The target is the His-Xaa-Ser system protein HxsD, from Gammaproteobacteria.

Target sequence: MTWPVTLKLDSAAYPLSVVQRAAYSLANTVAIQVGIETNQISLTAHPAEARLTLSPEQAHSLILQHLNDFALRDHINRETAGLREVLARAALAGCGVSQ

Starting nanobody, numbered sequentially along the chain: QVQLQESGGGLVQAGESLRLSCAASGGTFSSYAMGWFRQAPGKEREFVASISRRGVITYAMDFVKGRFTISRDNSKNTLYLQMNSLKPEDTAVYYCAASLSGEGGVLEDDYDYWGQGTQVTVSS

This is the structural model for those sequences.
């Protein structure tokens, strides 16, 4: 594996917000450029300036780890959105705020 | 209170290059995500590119295809868009935008402050 590290992601499996958050979380370690296309998100990664000894294999593993972490967080957030909406509506109804 | 002013637009021939600048004043520029959008006549404003507070770059790859480069200079409170190999379909008003979140995004609603725009016209 050589630099740059590249990934092509199915945007249904990895929504753009997930990819951007993962990239943002790694910014001190890996410099990531994101490309959006119709059904695909591309990642192009180089070592961050201060991490010149990082191997492509290590970067690939870190990127996948962070992508999967943020994908799980996104899944949990969507799974619980209905409950949070019910709780927010109940709180607003108690306060008489916009219905 | 953030104010944004674009410059560097103009009339160019197809295949030529332009560099747009966006000068920011007010607030803390280094904490913002910055973005470029464009609006062609009769079309909705569309995302071009963004750069997060931490330097994560996103492009609308379907039309950019490596021709445009976004960058920022936090010491000058300035955002740039280098546009190479310009095509007539790149003709639009180009807008600079800033997001307080620092992460940015691709939707207009992700951005809190907007410039007035600079016209780019590419003749064939």
């Amino acid at each position: 594996m050589t630099w740059p590290v590249t990934l092509k992601l199915d945007s249904a499996a990895y929504p753009l917000s997930v990819v951007q958050r993962a990239a943002y979380s790694l910014a001190n370690t890996v410099a990531i450029q994101v490309g959006i296309e119709t059904n695909q998100i591309s990642l192009t990664a180089h070592p961050a300036e201060a991490r010149l000894t990082l191997s492509p294999e290590q970067a690939h593993s870190l990127i996948l780890q962070h992508l999967n972490d943020f994908a799980l967080r996104d899944h949990i957030n969507r799974e619980t959105a209905g409950l949070r909406e019910v709780l927010a509506r109940a709180a607003l109804a108690g306060c008489g705020v916009s219905q | 209170q953030v104010q944004l002013q674009e410059s560097g637009g103009g009339l160019v021939q197809a295949g030529e290059s332009l560099r747009l600048s966006c000068a920011a004043s007010g607030g803390t520029f280094s904490s913002y995500a910055m973005g470029w959008f464009r609006q062609a006549p009769g079309k909705e404003r569309e995302f071009v590119a963004s750069i997060s507070r931490r330097g994560v770059i996103t492009y609308a790859m379907d039309f950019v295809k490596g021709r445009f480069t976004i960058s920022r200079d936090n010491s000058k409170n300035t955002l740039y868009l280098q546009m190479n190999s310009l095509k007539p379909e790149d003709t639009a008003v180009y807008y600079c935008a800033a997001s307080l979140s620092g992460e940015g995004g691709v939707l207009e609603d992700d951005y809190d402050y907007w410039g007035q725009g600079t016209q780019v016209t590419v003749s064939s």

Every structure here is predicted, and every binding outcome is computed from those structures rather than measured.

## Mutant 1: V56W and Y59I

Together, V56W and Y59I make predicted binding far weaker. In the starting design, our first baseline, the binder's CDR2 loop rests V56 against target A23 and Y24, while Y59 touches target Q33 and pairs its backbone with V34 and I36. The mutant has no reliable pose. Tryptophan may be too bulky at 56, but the changes cannot be judged separately, and both are dropped.

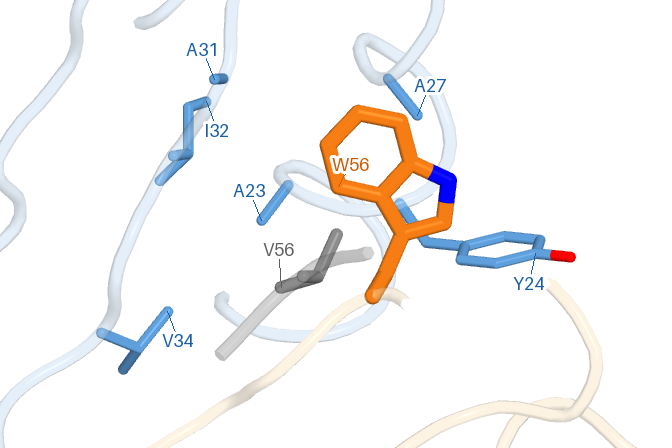
V56W, with the old side chain gray, the new one orange, and target residues including A23, Y24 and A27 blue. In every panel, a dashed line is a polar contact in that particular model; the text goes by what most predictions agree on, which may be fewer bonds.

## Mutant 2: V106T

The V106T mutant is predicted to bind far less avidly than the baseline. V106, in CDR3, sits against target L16 and I36. Threonine has nearly the same shape but replaces a methyl with a hydroxyl, which probably suits these greasy neighbours poorly. No convincing complex emerges, so valine stays.

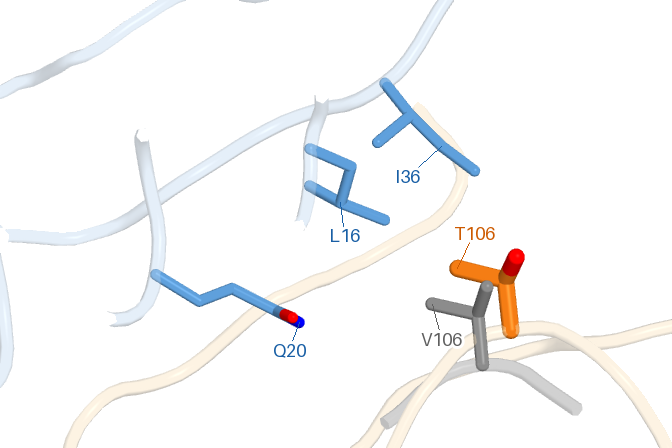
V106T beside target L16, Q20 and I36.

## Mutant 3: V56A and T58M

For modelled binding, V56A with T58M is very harmful. In the baseline's CDR2, T58 hydrogen-bonds to target Q20 and nestles against V34 and I36. Methionine lacks its hydroxyl, and alanine at 56 offers less surface to target A23 and Y24. Either could matter, but the mutant's placement is uncertain. Neither is kept.

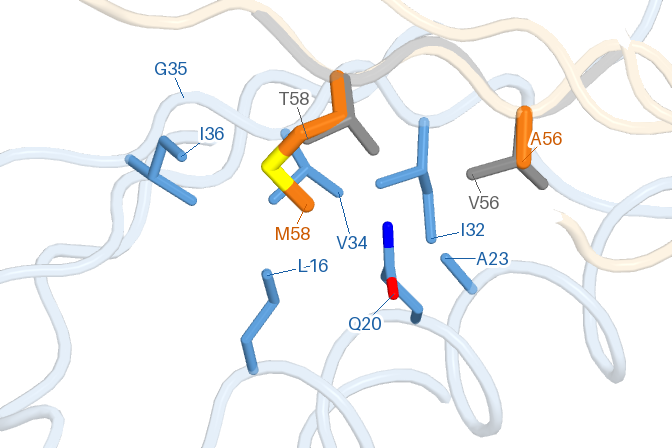
T58M and V56A, laid onto the earlier pose, near target Q20, A23, V34 and I36.

## Mutant 4: R54H

R54H is a probable wash for predicted binding. R54, in CDR2, lies against target Y24 and A27 and hydrogen-bonds to N28 and the Y24 backbone. Histidine retains only the Y24 packing, and binder S52 and R53 also let go of that tyrosine. New contacts from binder V56 and G104 to target Q20 may compensate. The baseline keeps arginine.

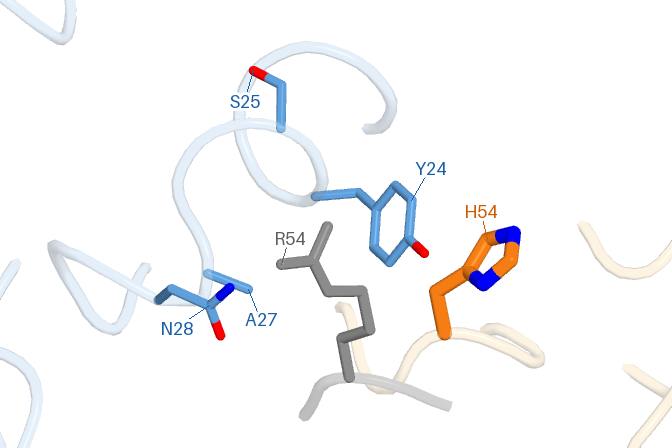
R54H beside target Y24, A27 and N28.

## Mutant 5: G105K

G105K seems to enhance predicted affinity. In CDR3, G105 only grazes target Q20, and lysine finds no lasting partner, so its own contacts do not explain the gain. Nearby, the binder's G104 backbone gains a hydrogen bond to target Q20, while E103 leaves target Y24, suggesting that the loop settles differently. This mutant becomes the baseline.

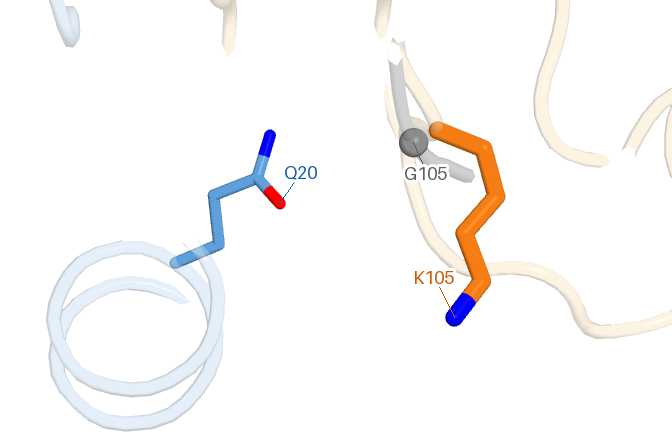
G105K near target Q20.

## Mutant 6: T58V

T58V makes predicted binding much weaker. Valine preserves the branched shape that fits against target V34 and I36, but its side chain cannot hydrogen-bond to Q20. That points to a need for the hydroxyl in this arrangement, although there is no dependable mutant pose to inspect. T58 stays.

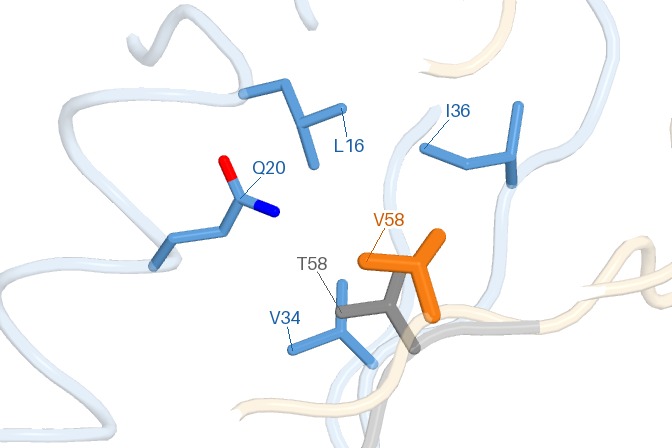
T58V among target L16, Q20, V34 and I36.

## Mutant 7: R54S and V56N

The mutant carrying R54S and V56N is expected to bind far less avidly than the baseline. Serine has little of arginine's reach toward target Y24, A27 and N28, and asparagine puts a polar amide where valine meets A23 and Y24. The binder cannot be placed reliably, and the loss cannot be assigned to either change. Both are discarded.

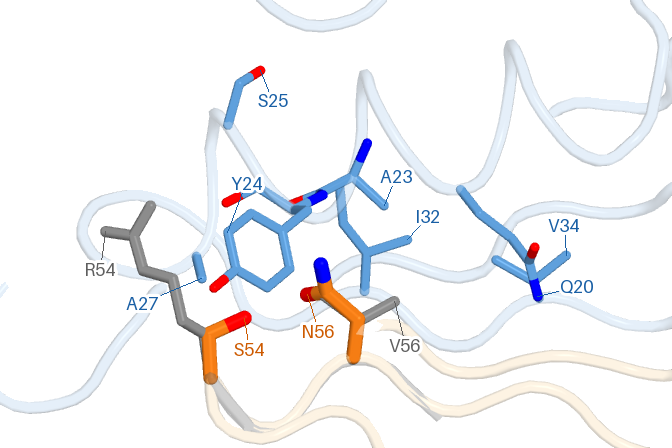
V56N and R54S, laid onto the earlier pose, near target A23, Y24 and A27.

## Mutant 8: G104S

For computed binding, G104S is very harmful. This CDR3 glycine hydrogen-bonds to target Q20 through its backbone. Serine has the same backbone groups, but glycine can adopt angles and fit spaces that other residues cannot, and the loop may depend on that freedom. The mutant's pose is unresolved, and glycine remains.

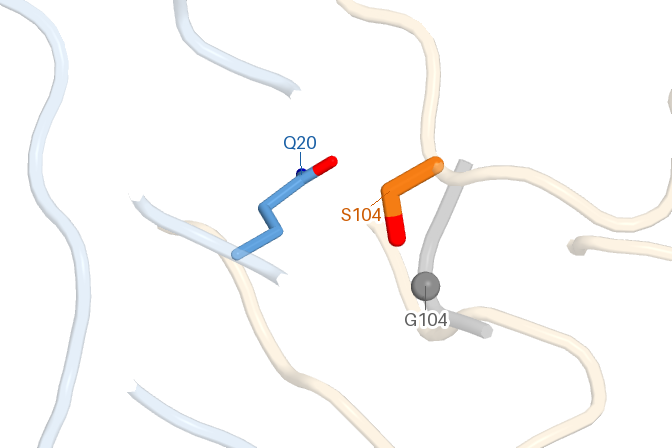
G104S beside target Q20.

## Mutant 9: A33H and V56N

A33H with V56N is a probable large impairment in the predictions. Binder A33, in CDR1, has no consistent target contact, whereas V56 leans on target A23 and Y24. No credible pose results. Both mutants containing V56N fare badly, which casts suspicion on it, but histidine could also disturb the binder's own loops. The baseline stands.

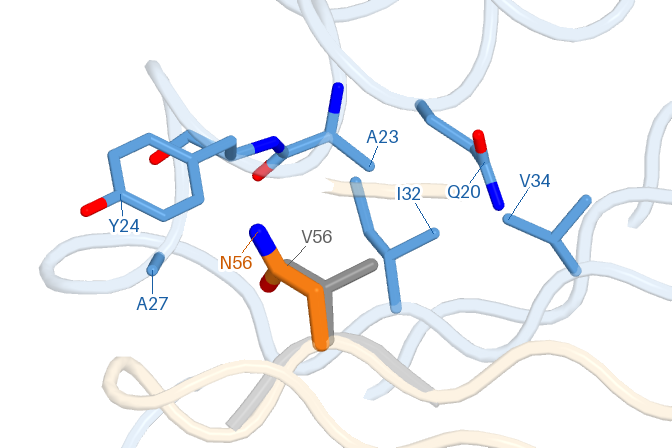
V56N, laid onto the earlier pose, near target Q20, A23 and Y24.

## Mutant 10: I57V

I57V seems to diminish predicted affinity. In CDR2, I57 pairs its backbone with target V34. Valine keeps that pairing and even adds packing against Q33, so the contacts do not account for the decline. An added contact need not mean a better design, and isoleucine stays.

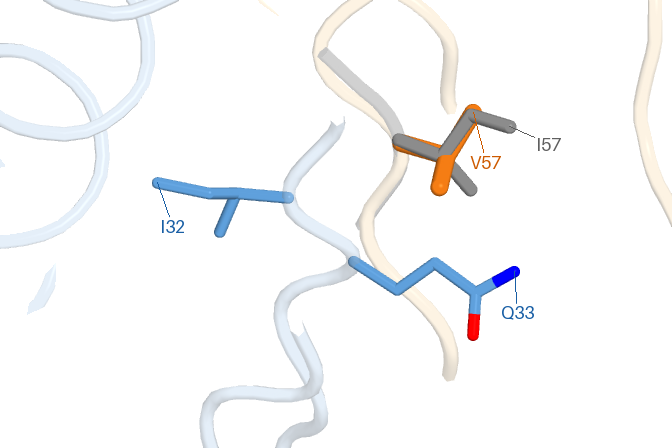
I57V beside target I32 and Q33.

## Mutant 11: V106T

V106T, now tried alongside K105, makes predicted binding far weaker again. Valine still touches target L16 and I36 in the baseline, and threonine again yields no trustworthy pose. The repeat supports the idea that this patch prefers a nonpolar partner. V106 is retained.

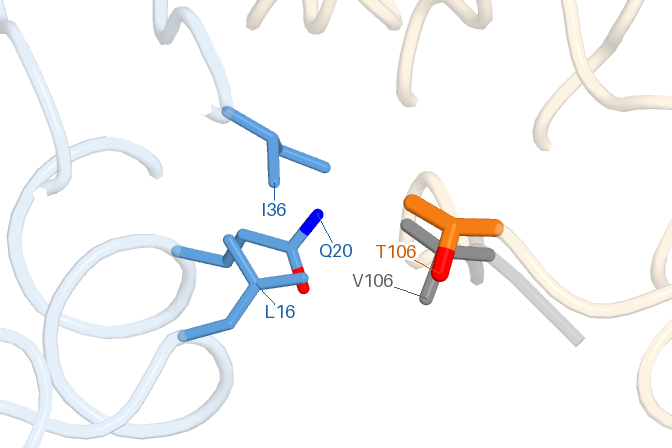
V106T with target L16, Q20 and I36.

## Mutant 12: I57N and K105L

The mutant carrying I57N and K105L is predicted to bind more avidly than the baseline. Where I57 pairs with target V34, N57 packs against A23 and hydrogen-bonds to the backbones of A23 and I32, a job well suited to an amide. L105 only brushes target Q20.

The pose also shifts. Binder V56 leaves target Y24 for A27 and A31 and pairs its backbone with I32. Binder T58 gives up target Q20 and pairs with the I32 and V34 backbones, while Y59 now faces target L16, Q20 and V34. CDR2 appears to have slid along the target strand, so earlier lessons about its side chains may no longer apply. The contacts suggest a role for N57, but this mutant isolates neither change. Both enter the baseline.

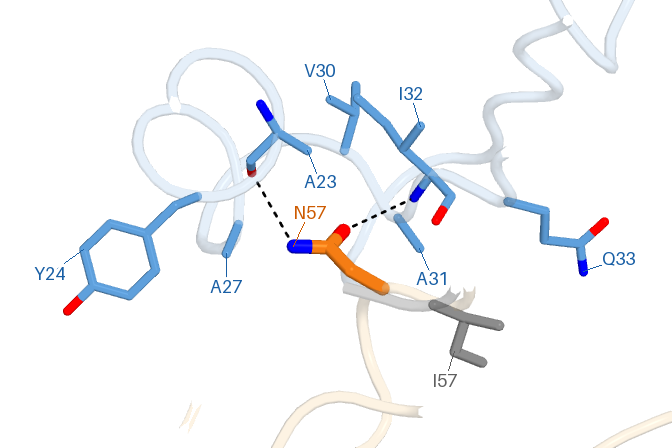
I57N among target A23, A27, A31, I32 and Q33.

## Mutant 13: T58F

For predicted binding, T58F is harmful. T58's backbone pairing with target I32 and V34 gives way to phenylalanine packing against L16, Q20 and V34. The binder moves, separating V56 from target A27 and A31 and breaking R54's hydrogen bond to target N28. Fitting the ring apparently costs more than it returns, so threonine stays.

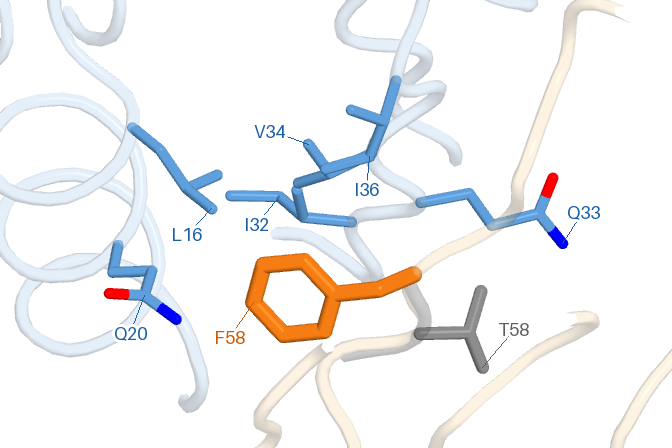
T58F near target L16, Q20, I32 and V34.

## Mutant 14: Y59K

Y59K is a probable severe impairment to modelled binding. The baseline tyrosine covers target L16, Q20 and V34. Lysine substitutes a flexible, charged chain for a broad ring, probably a poor match for this largely nonpolar surface. Its pose remains uncertain, and Y59 is kept.

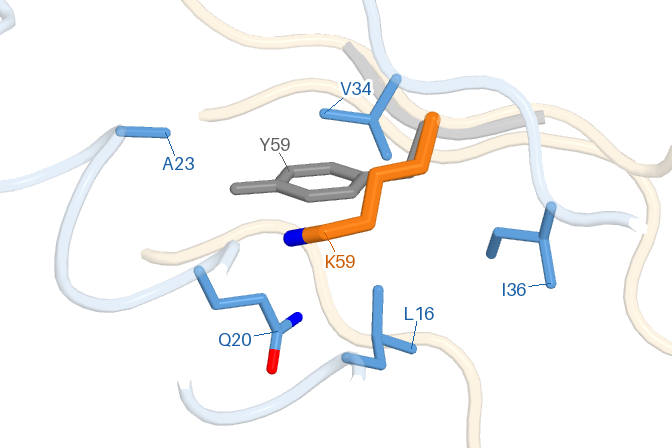
Y59K, laid onto the earlier pose, near target L16, Q20 and V34.

## Mutant 15: E103W

E103W seems to enhance predicted affinity. In the current baseline, this CDR3 glutamate touches target Y24. Tryptophan spreads across Q20, R21 and Y24 on the target helix, and its backbone hydrogen-bonds to Q20 as binder G104 stops doing so. Binder L105 also settles against target L16 and Q20. The broad indole probably covers this helical face better than a small charged group can. W103 joins the baseline.

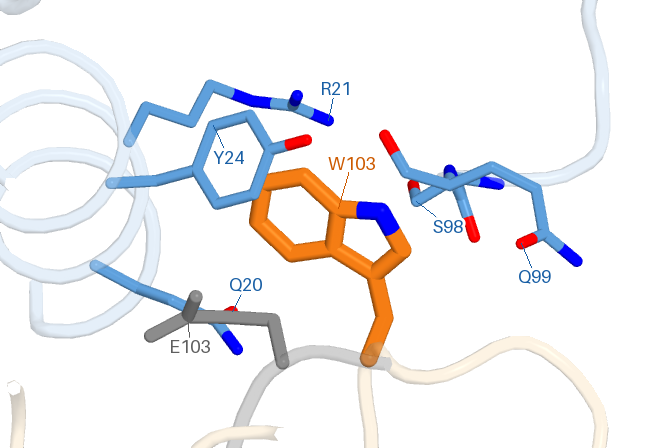
E103W, with the old binder laid onto the new pose, near target Q20, R21 and Y24.

## Mutant 16: N57I

N57I makes predicted binding weaker. Isoleucine lacks the amide and loses the hydrogen bond to target A23, instead pairing its backbone with I32 and V34 and touching Q33. The pose shifts: some starting contacts return, such as binder F47 against target I36, while V56 loses target A27, A31 and I32. This single reversal suggests that asparagine helps hold the newer alignment, and N57 stays.

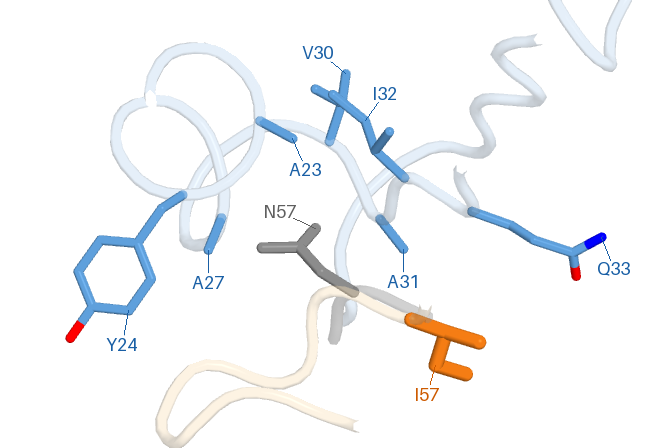
N57I among target A23, A31, I32 and Q33.

## Mutant 17: T58F

With W103 present, the T58F mutant is expected to bind far less avidly than the baseline. The ring reaches target L16, Q20, V34 and I36, but position 58 again loses its backbone pairing, and the shifted pose pulls binder V56 from target A27, A31 and I32. Strand pairing again seems worth more than extra hydrophobic packing. The change is dropped.

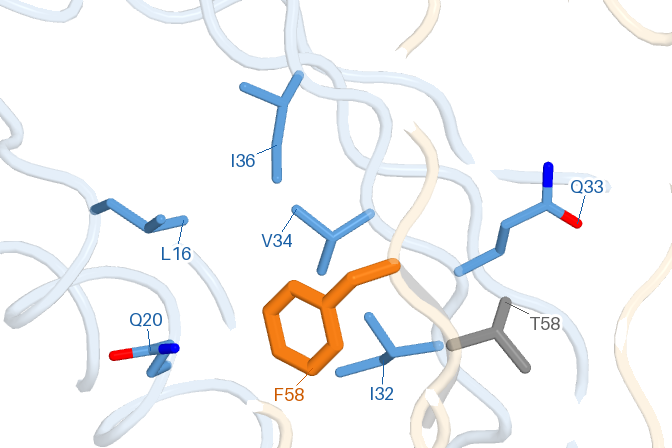
T58F with target L16, Q20, V34 and I36.

## Mutant 18: L105G

For computed binding, L105G is harmful. Leucine lies against target L16 and Q20, whereas glycine scarcely reaches Q20, and binder W103 loses its backbone hydrogen bond to that residue. A new salt bridge from binder K65 to target E37 does not make up the difference. Leucine probably supplies both packing and loop support, and it stays.

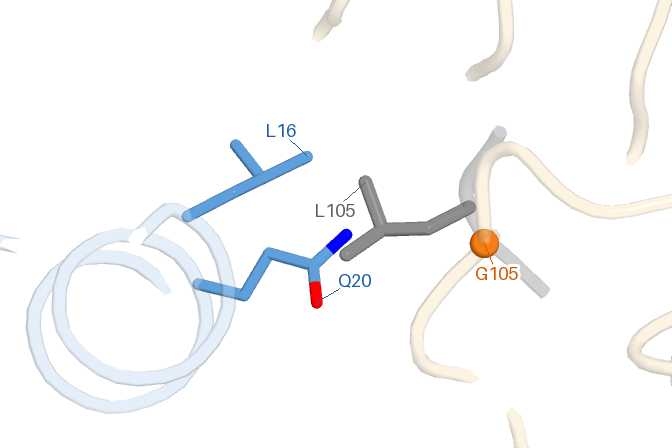
L105G beside target L16 and Q20.

## Mutant 19: Y59W and S101E

Y59W with S101E is a probable large impairment to predicted binding. Tryptophan keeps tyrosine's contacts with target Q20 and V34 and adds L16, while CDR3 position 101 has no stable target contact before or after. However, binder L105 loses target L16, and the hydrogen bonds from N57 to target I32 and from W103 to target Q20 disappear. The larger ring may crowd its neighbours, though an indirect effect of glutamate is also possible. Neither change is kept.

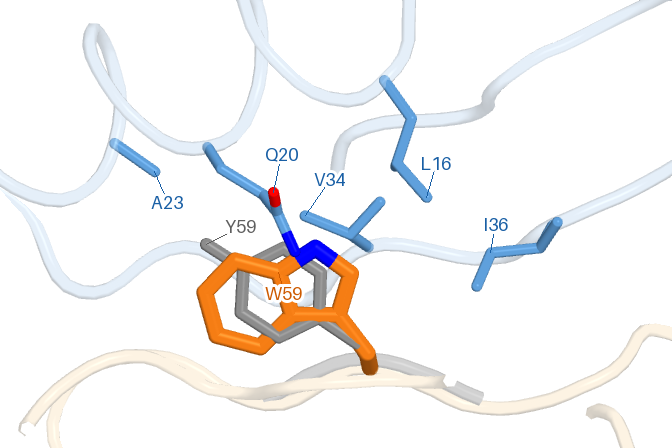
Y59W near target L16, Q20 and V34.

## What the predictions favor

The best design carries I57N, E103W and G105L, the last reached by way of lysine. It has a confidently modelled interface and is predicted to bind far better than the starting nanobody.

Final sequence: QVQLQESGGGLVQAGESLRLSCAASGGTFSSYAMGWFRQAPGKEREFVASISRRGVNTYAMDFVKGRFTISRDNSKNTLYLQMNSLKPEDTAVYYCAASLSGWGLVLEDDYDYWGQGTQVTVSS

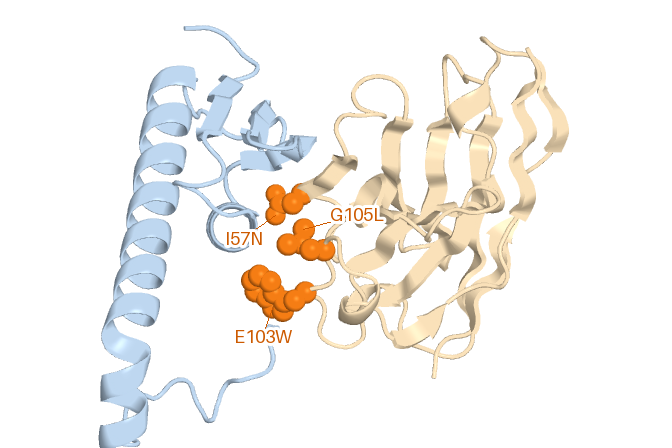
The final complex, with the target pale blue, the binder pale orange and the side chains that differ from the start as orange spheres.

The predictions favor a binder that pairs its backbone with the target strand from I32 to I36, here through V56, T58, A60 and D62. Asparagine is preferred over isoleucine at binder position 57, where it reaches the target backbone at A23 and I32. Threonine is favored at 58, and tyrosine at 59 against target Q20 and V34. Valine at 56 fits against target A27 and A31, although its replacements are only tested alongside other changes. Position 54 tolerates histidine, at least in the starting pose.

On the target's helical face, from L16 to Y24, the predictions favor hydrophobic coverage from CDR3: tryptophan at 103, leucine at 105 and valine at 106, with glycine retained at 104. They argue against a polar threonine at 106, serine at 104, glycine at 105, lysine at 59, and valine or phenylalanine at 58. Larger side chains look useful where they extend the packing, and are best avoided where they displace the backbone hydrogen bonds along the target strand.